User: The target is bacterial ribosome-binding factor A: MSGHRAERVSDALRAVIAELLAREIKDPRVGMVTLTAVEMTPDLKHARVFFSCLGDDAAHERTLAGLRSARGFIKAQATRQLGLRFAPDITFVFDPSLERAERLAVLLREDDQAHQVNDARVGEPPTDVDAPLAIKPRD
The starting nanobody is: QVQLQESGGGLVQAGGSLRLSCAASGNTSSIGNMGWYRQAPGKEREFVAGIRGGFTNYADSVKGRFTISRDNAKNTVYLQMNSLKPEDTAVYYCAAVGILTPSGYWGQGTQVTVSS

Modelled complex:
């Protein structure tokens, strides 16, 4: 029962941050980012903002740095827009779900090649085991 | 669901230019980020350029030579590649992700080959 308010605020905070990423946060270090979840503590003083991004470890590091650089702005905008009494402390947490989905999609593409074309190089998986994207267009 | 289709790849001499296009179709209203990645043989796929709500970002290796742009009316993203070098040779992939929706999409890839 006490989690309903934190859950509603978490959902609203996620939407606010997404809007800020789309319209206000211009930092070029923020790459191909998506917000996967926001979890607030029941007292609304702390928020974990889970994000995923497409790319290698360097792209993840750059995106994290860009998000951290925008942290003060995000806190101020979220507090104002959501009517919070106190600005929540915000921690950005990497979520590898997009990379996991990409790894699956790459494996499916290699299967299609094996069925369609005489690809003699069998058995070597894609070099990156992270799974970034959920769904890809069929080739 | 979103489908991405790249075009514009090919063979070009060093110092030359190419323009890649990526047309998005399907439920494109959920997409907030589009971009380009590339993968050379034996190497990991690497980020090239991205565009998010009109804000652009680039890998250091292409900054100043490549320009990403977006035509929202056509749901198409472009990569203008100038001053091409042999090390730009790779398969270039279009990618799209939603900022709020944790889903992403890849195109099939287009080969760019830069000869010396």
């Amino acid at each position: 029962m006490s989690g309903h308010r934190a859950e509603r605020v978490s959902d609203a905070l996620r939407a606010v941050i997404a809007e800020l990423l789309a319209r206000e946060i211009k930092d070029p270090r923020v790459g191909m980012v998506t917000l996967t979840a926001v979890e607030m503590t029941p007292d609304l003083k702390h928020a974990r903002v889970f994000f995923s991004c497409l790319g290698d470890d360097a792209a993840h590091e750059r995106t994290l740095a860009g998000l951290r650089s925008a942290r003060g702005f995000i806190k101020a905008q979220a507090t104002r827009q959501l009517g919070l009494r106190f600005a929540p402390d915000i921690t950005f947490v990497f979520d590898p779900s997009l990379e996991r989905a990409e790894r699956l999609a790459v494996l499916l593409r290699e299967d299609d090649q094996a069925h369609q074309v005489n690809d003699a190089r069998v058995g070597e998986p894609p070099t990156d085991v992270d799974a970034p994207l959920a769904i890809k267009p069929r080739d | 669901q979103v489908q991405l289709q790249e075009s514009g790849g090919g063979l070009v001499q060093a110092g030359g230019s190419l323009r890649l296009s990526c047309a998005a179709s399907g439920n494109t209203s959920s997409i907030g980020n589009m971009g380009w990645y590339r993968q050379a043989p034996g190497k990991e796929r690497e980020f090239v350029a991205g565009i998010r709500g009109g804000f652009t970002n680039y890998a250091d290796s292409v900054k100043g030579r490549f320009t990403i742009s977006r035509d929202n009316a056509k749901n198409t993203v472009y990569l203008q590649m100038n001053s091409l070098k042999p090390e730009d040779t790779a398969v270039y992939y279009c990618a799209a992700v939603g900022i709020l929706t944790p889903s992403g999409y890849w195109g099939q890839g287009t080969q760019v080959t830069v000869s010396s």
How does it sit on the target?

Advisor: CDR3 follows the target strand around T34 and reaches the helix bearing R14, A18 and A22. CDR2 meets the target loop from I25 to V30, while binder N33, Y37 and V97 gather around target M32. Numbering is sequential along each chain. Every structure and outcome here is an in silico prediction, based on how a model rates the interface rather than on measurement.

User: What does the replacement F55T do in CDR2?

Advisor: It ranks level with the parent, meaning the best design so far. The phenylalanine ring lies against target R23, E24, I25 and K26, whereas the smaller threonine reaches only K26. The contacts do not explain why that loss costs so little. F55 stays.

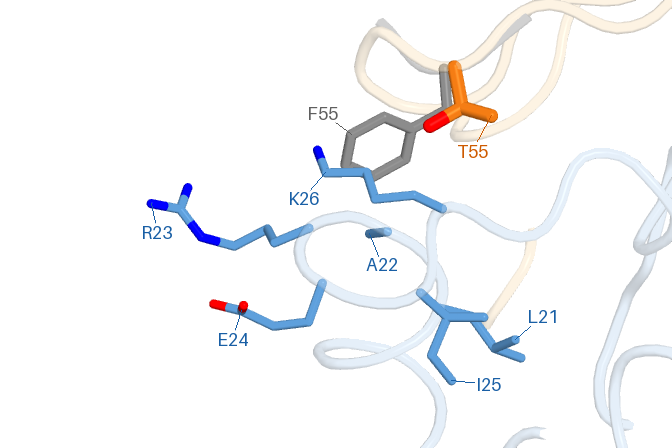
F55T beside target R23 to K26, with the old side chain gray, the new one orange and target residues blue. Here and below, any dashes link polar atoms that lie close in one sampled model; the text follows the consensus of the predictions, so the two can differ.

User: And I99Q, in CDR3?

Advisor: It is predicted to be tolerated, without gain, so the parent stands. Isoleucine rests on target A18 and A22, and its backbone hydrogen-bonds to target T34. The polar glutamine only grazes these residues, and the binder shifts position.

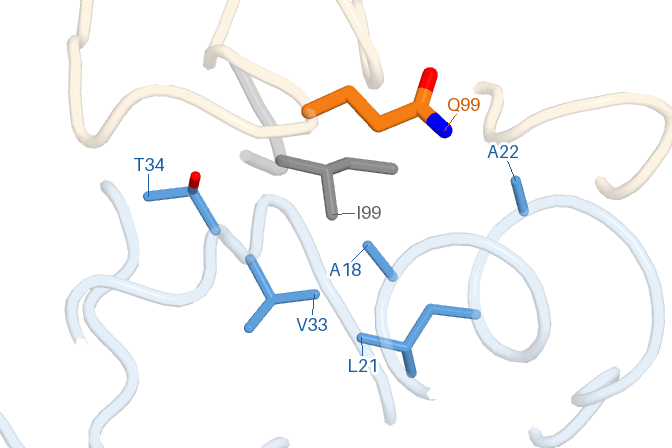
I99Q with target A18, A22 and T34.

User: How does N33D fare in CDR1?

Advisor: This candidate underperforms in silico and is dropped. Asparagine contacts target M32 and hydrogen-bonds to the backbone of target V33. With aspartate, the binder cannot be placed reliably. A plausible cause is that a charged acceptor replaces an amide able to donate a hydrogen bond.

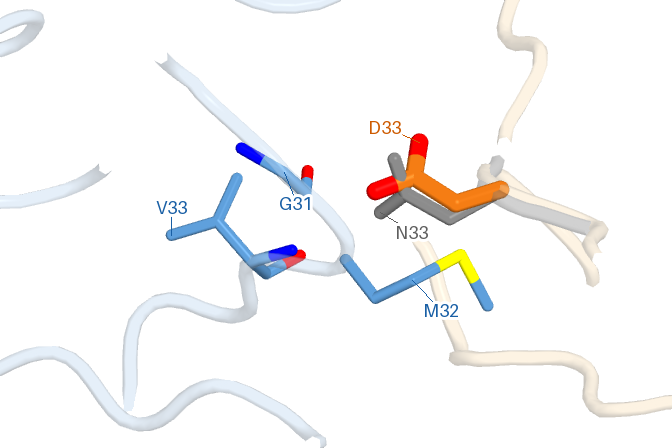
N33D laid onto the parent's pose, near target G31, M32 and V33.

User: What about T101R in CDR3?

Advisor: The ranking is essentially unchanged, and T101 is retained. Its backbone hydrogen bond to target T34 gives way to glancing contact between arginine and target R14 and T34. The binder moves, bringing its Y37 against target G55, which may offset the loss.

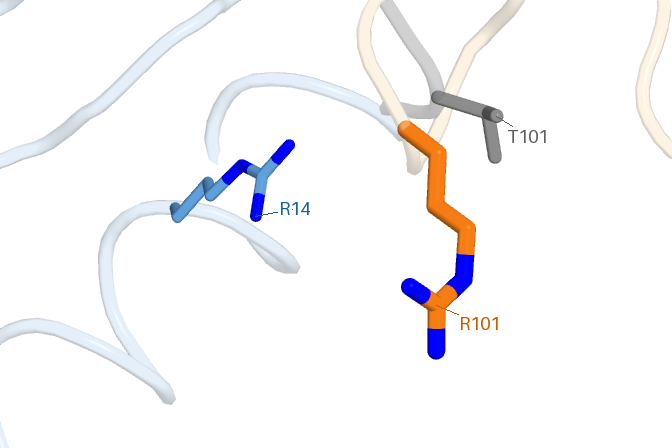
T101R near target R14.

User: What happens with G35Y in CDR1?

Advisor: It is far inferior by the score and is discarded. Glycine just brushes target M32, and the tyrosine candidate has no dependable binding mode. There is probably too little room here for a ring.

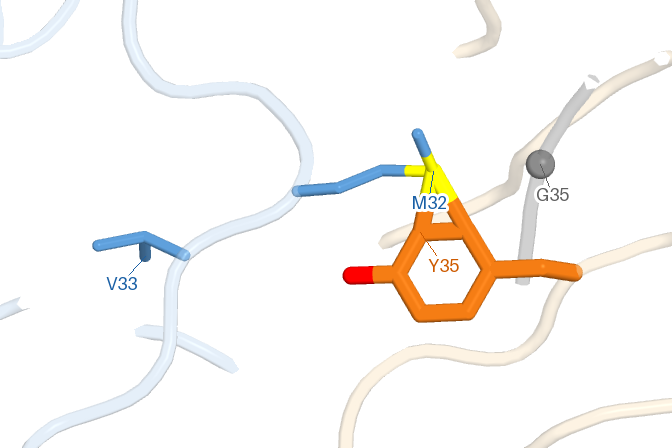
G35Y with target M32 and V33.

User: How does I99N compare?

Advisor: It is on a par with the parent, which is kept. Asparagine still meets target A18 but loses the contact with A22 and the backbone hydrogen bond to T34. As with glutamine, a polar side chain is accommodated without benefit.

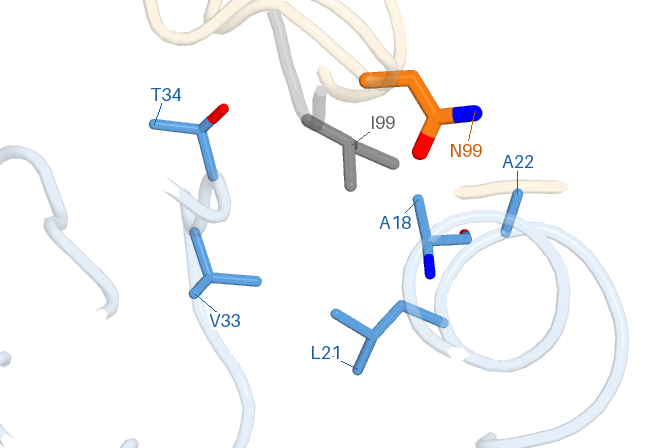
I99N beside target A18, A22 and T34.

User: And N33R?

Advisor: This replacement is predicted to be damaging and is left behind. Arginine hydrogen-bonds to the target backbone at L21, V30 and G31 and lies along V30 to M32, while binder V97 gains contact with target V33. However, the binder shifts and asparagine's bond to V33 disappears. Together with N33D, this suggests that the short neutral amide fits in a way extra contacts cannot replace.

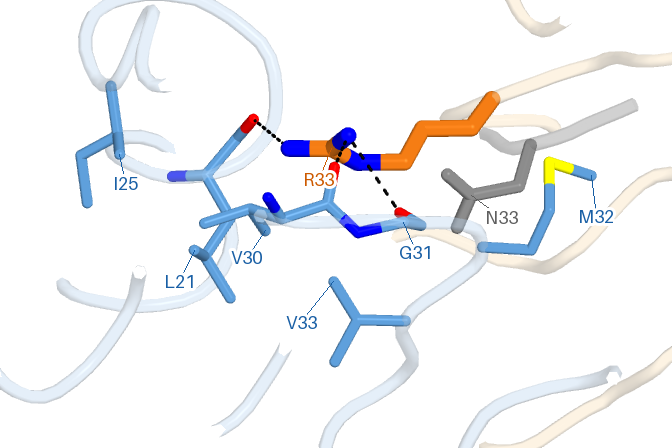
N33R among target L21 and V30 to V33.

User: What does R52L do in CDR2?

Advisor: It ranks far lower, so R52 remains. Arginine hydrogen-bonds to the target backbone at L21, I25, D27 and V30, and leans on V30. The leucine candidate yields no trustworthy placement. Arginine's long reach and multiple donors suit a loop presenting backbone carbonyls, so leucine probably removes an anchor.

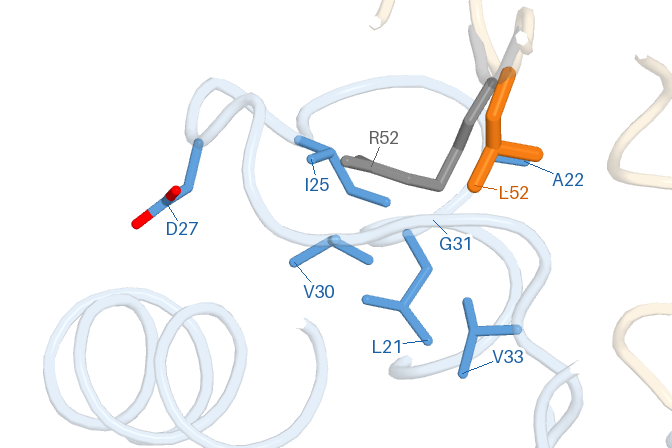
R52L with target L21, I25, D27 and V30.

User: And next door, G53R?

Advisor: The score hardly moves, and the parent is unchanged. Glycine skims target A22. In a shifted pose, arginine lies against target R23, which also brings positive charges together. Added contact and repulsion may cancel.

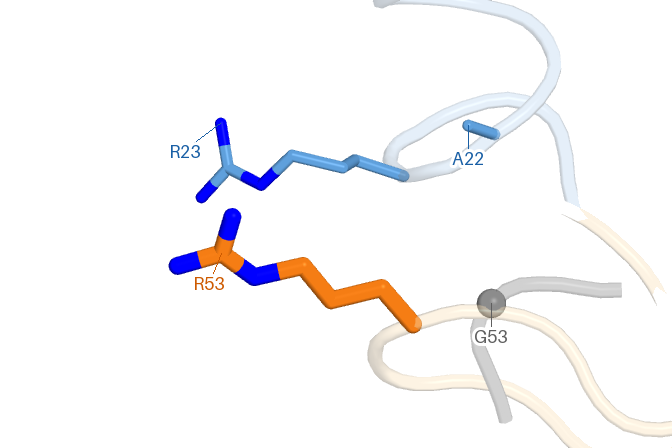
G53R beside target A22 and R23.

User: What about G98Q in CDR3?

Advisor: It is neutral in silico and is not carried forward. Both residues hydrogen-bond to target T34 through their backbone, and the glutamine side chain adds no contact.

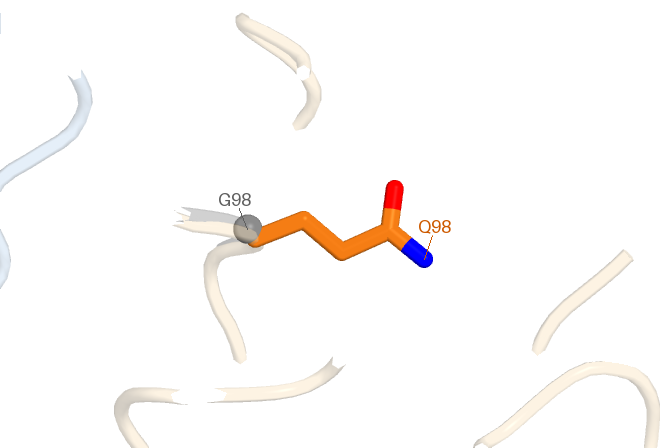
G98Q, with no target residue near enough to be drawn.

User: How does I99L fare?

Advisor: It outperforms the parent in silico and takes its place. Leucine keeps the contacts with target A18, A22 and T34, reaches target L21, and adds a backbone-to-backbone hydrogen bond with target L35. Binder R52 and V97 gain contact with target L21 and L98 respectively, while binder P102 leaves target T36. Leucine branches farther from the backbone than isoleucine, which may let it fill this hydrophobic patch while the main chain approaches the strand.

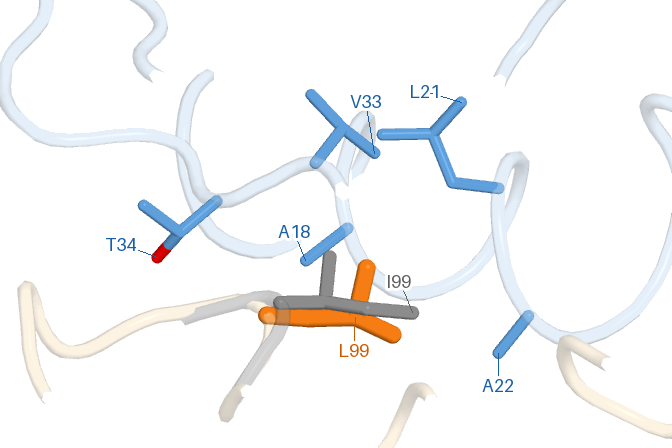
I99L with target A18, L21, A22 and T34.

User: What does G104A do in CDR3?

Advisor: It is predicted to be advantageous and joins I99L in the parent. Glycine scarcely reaches target L98, whereas alanine settles against target L54. Binder T101 loses its backbone hydrogen bond to target T34, but the added nonpolar contact may outweigh that.

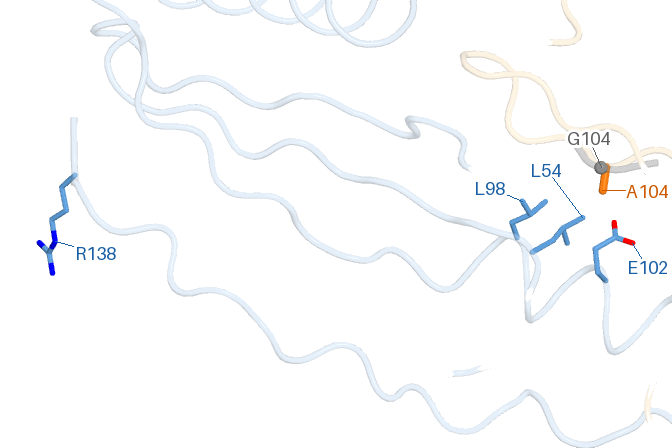
G104A near target L54, L98 and E102.

User: And G35L?

Advisor: This candidate underperforms by a wide margin in silico, so glycine stays. The light touch on target M32 gives way to a complex that cannot be modelled with confidence. Since leucine and tyrosine both fare so poorly, bulk is the likely problem.

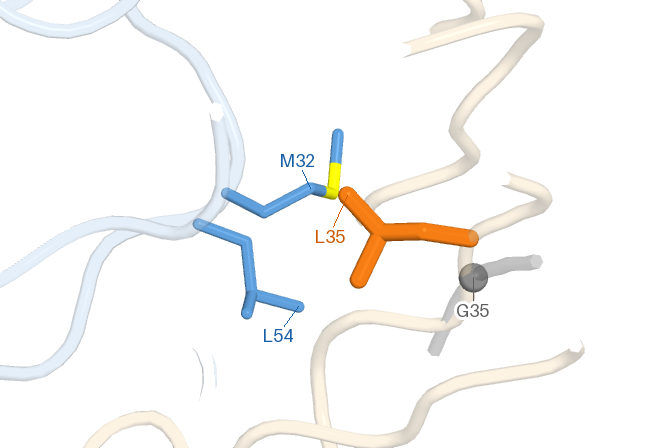
G35L with target M32 and L54.

User: What happens with V97L in CDR3?

Advisor: It is superior by the score and becomes the parent, retaining I99L and G104A. In the preceding parent, valine contacts target T34 and L54. Leucine gives up L54 but spans target M32, V33, T34 and L98. Its extra carbon seems to fill this largely nonpolar surface better.

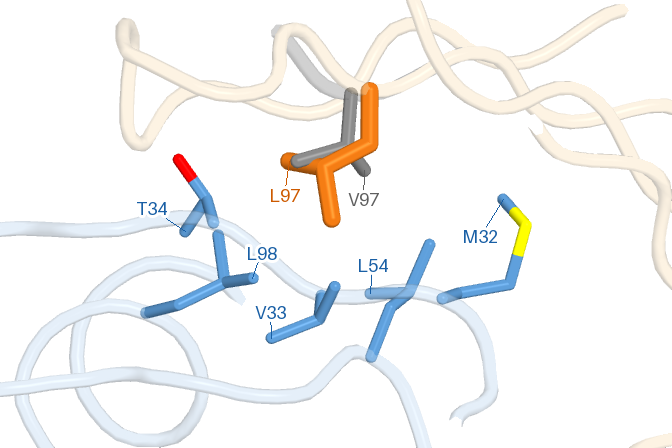
V97L among target M32, V33, T34, L54 and L98.

User: How does F55L compare?

Advisor: It ranks lower and is not kept. The ring covers target R23 to K26, while leucine sits over K26 to P28 as the binder shifts. The backbone of binder G53 gains a hydrogen bond to target K26, but binder R52 loses its packing against target L21, and binder N57 loses target P28 and its bond to target V30. Threonine is tolerated here in an earlier parent, so this rearrangement may matter more than losing the ring.

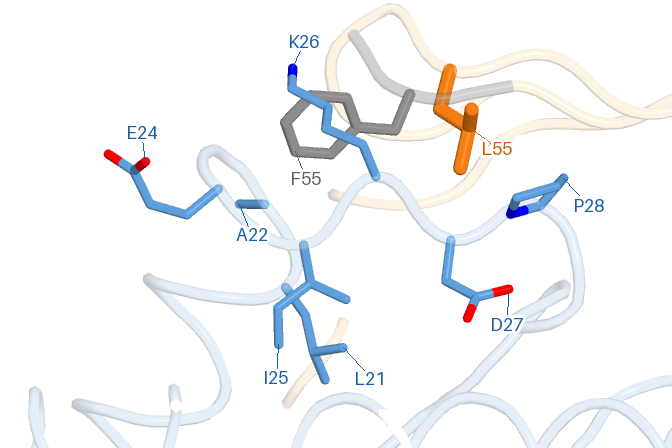
F55L beside target E24 to P28.

User: Which design ranks highest overall?

Advisor: The one combining V97L, I99L and G104A, which ranks far above the start and has a confidently predicted interface.
Its sequence is: QVQLQESGGGLVQAGGSLRLSCAASGNTSSIGNMGWYRQAPGKEREFVAGIRGGFTNYADSVKGRFTISRDNAKNTVYLQMNSLKPEDTAVYYCAALGLLTPSAYWGQGTQVTVSS

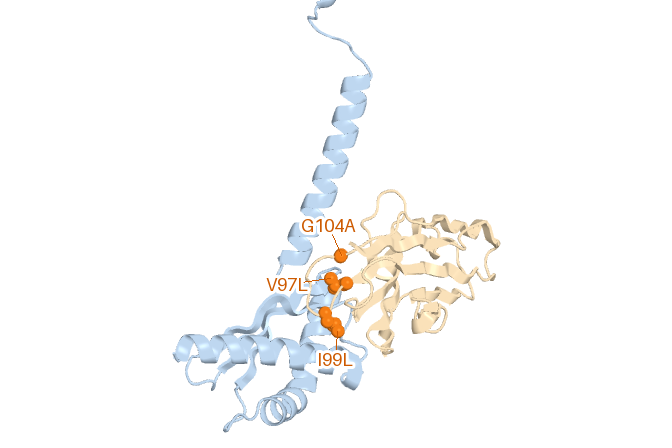
The whole final complex, with the target pale blue, the binder pale orange and the side chains changed by V97L, I99L and G104A as orange spheres.

User: What does this target want from a binder?

Advisor: The predictions favor modest nonpolar adjustments in CDR3: leucine at 97 against target M32 to T34, leucine at 99 against target A18, L21 and A22, and alanine at 104 against target L54. The CDR3 backbone supplies hydrogen bonds to target T34 and L35, and the framework aromatics Y37 and W106, never varied here, also cover target L54.

Where the target offers backbone, the predictions favor the binder's existing hydrogen-bond donors, a long arginine at 52 and a short asparagine at 33. They disfavor leucine at 52, aspartate or arginine at 33, and bulky residues in place of G35. At binder position 55, phenylalanine is preferred to leucine, although a ring may not be essential. The polar or charged replacements tried at binder positions 53, 98, 99 and 101 bring no predicted gain in binding.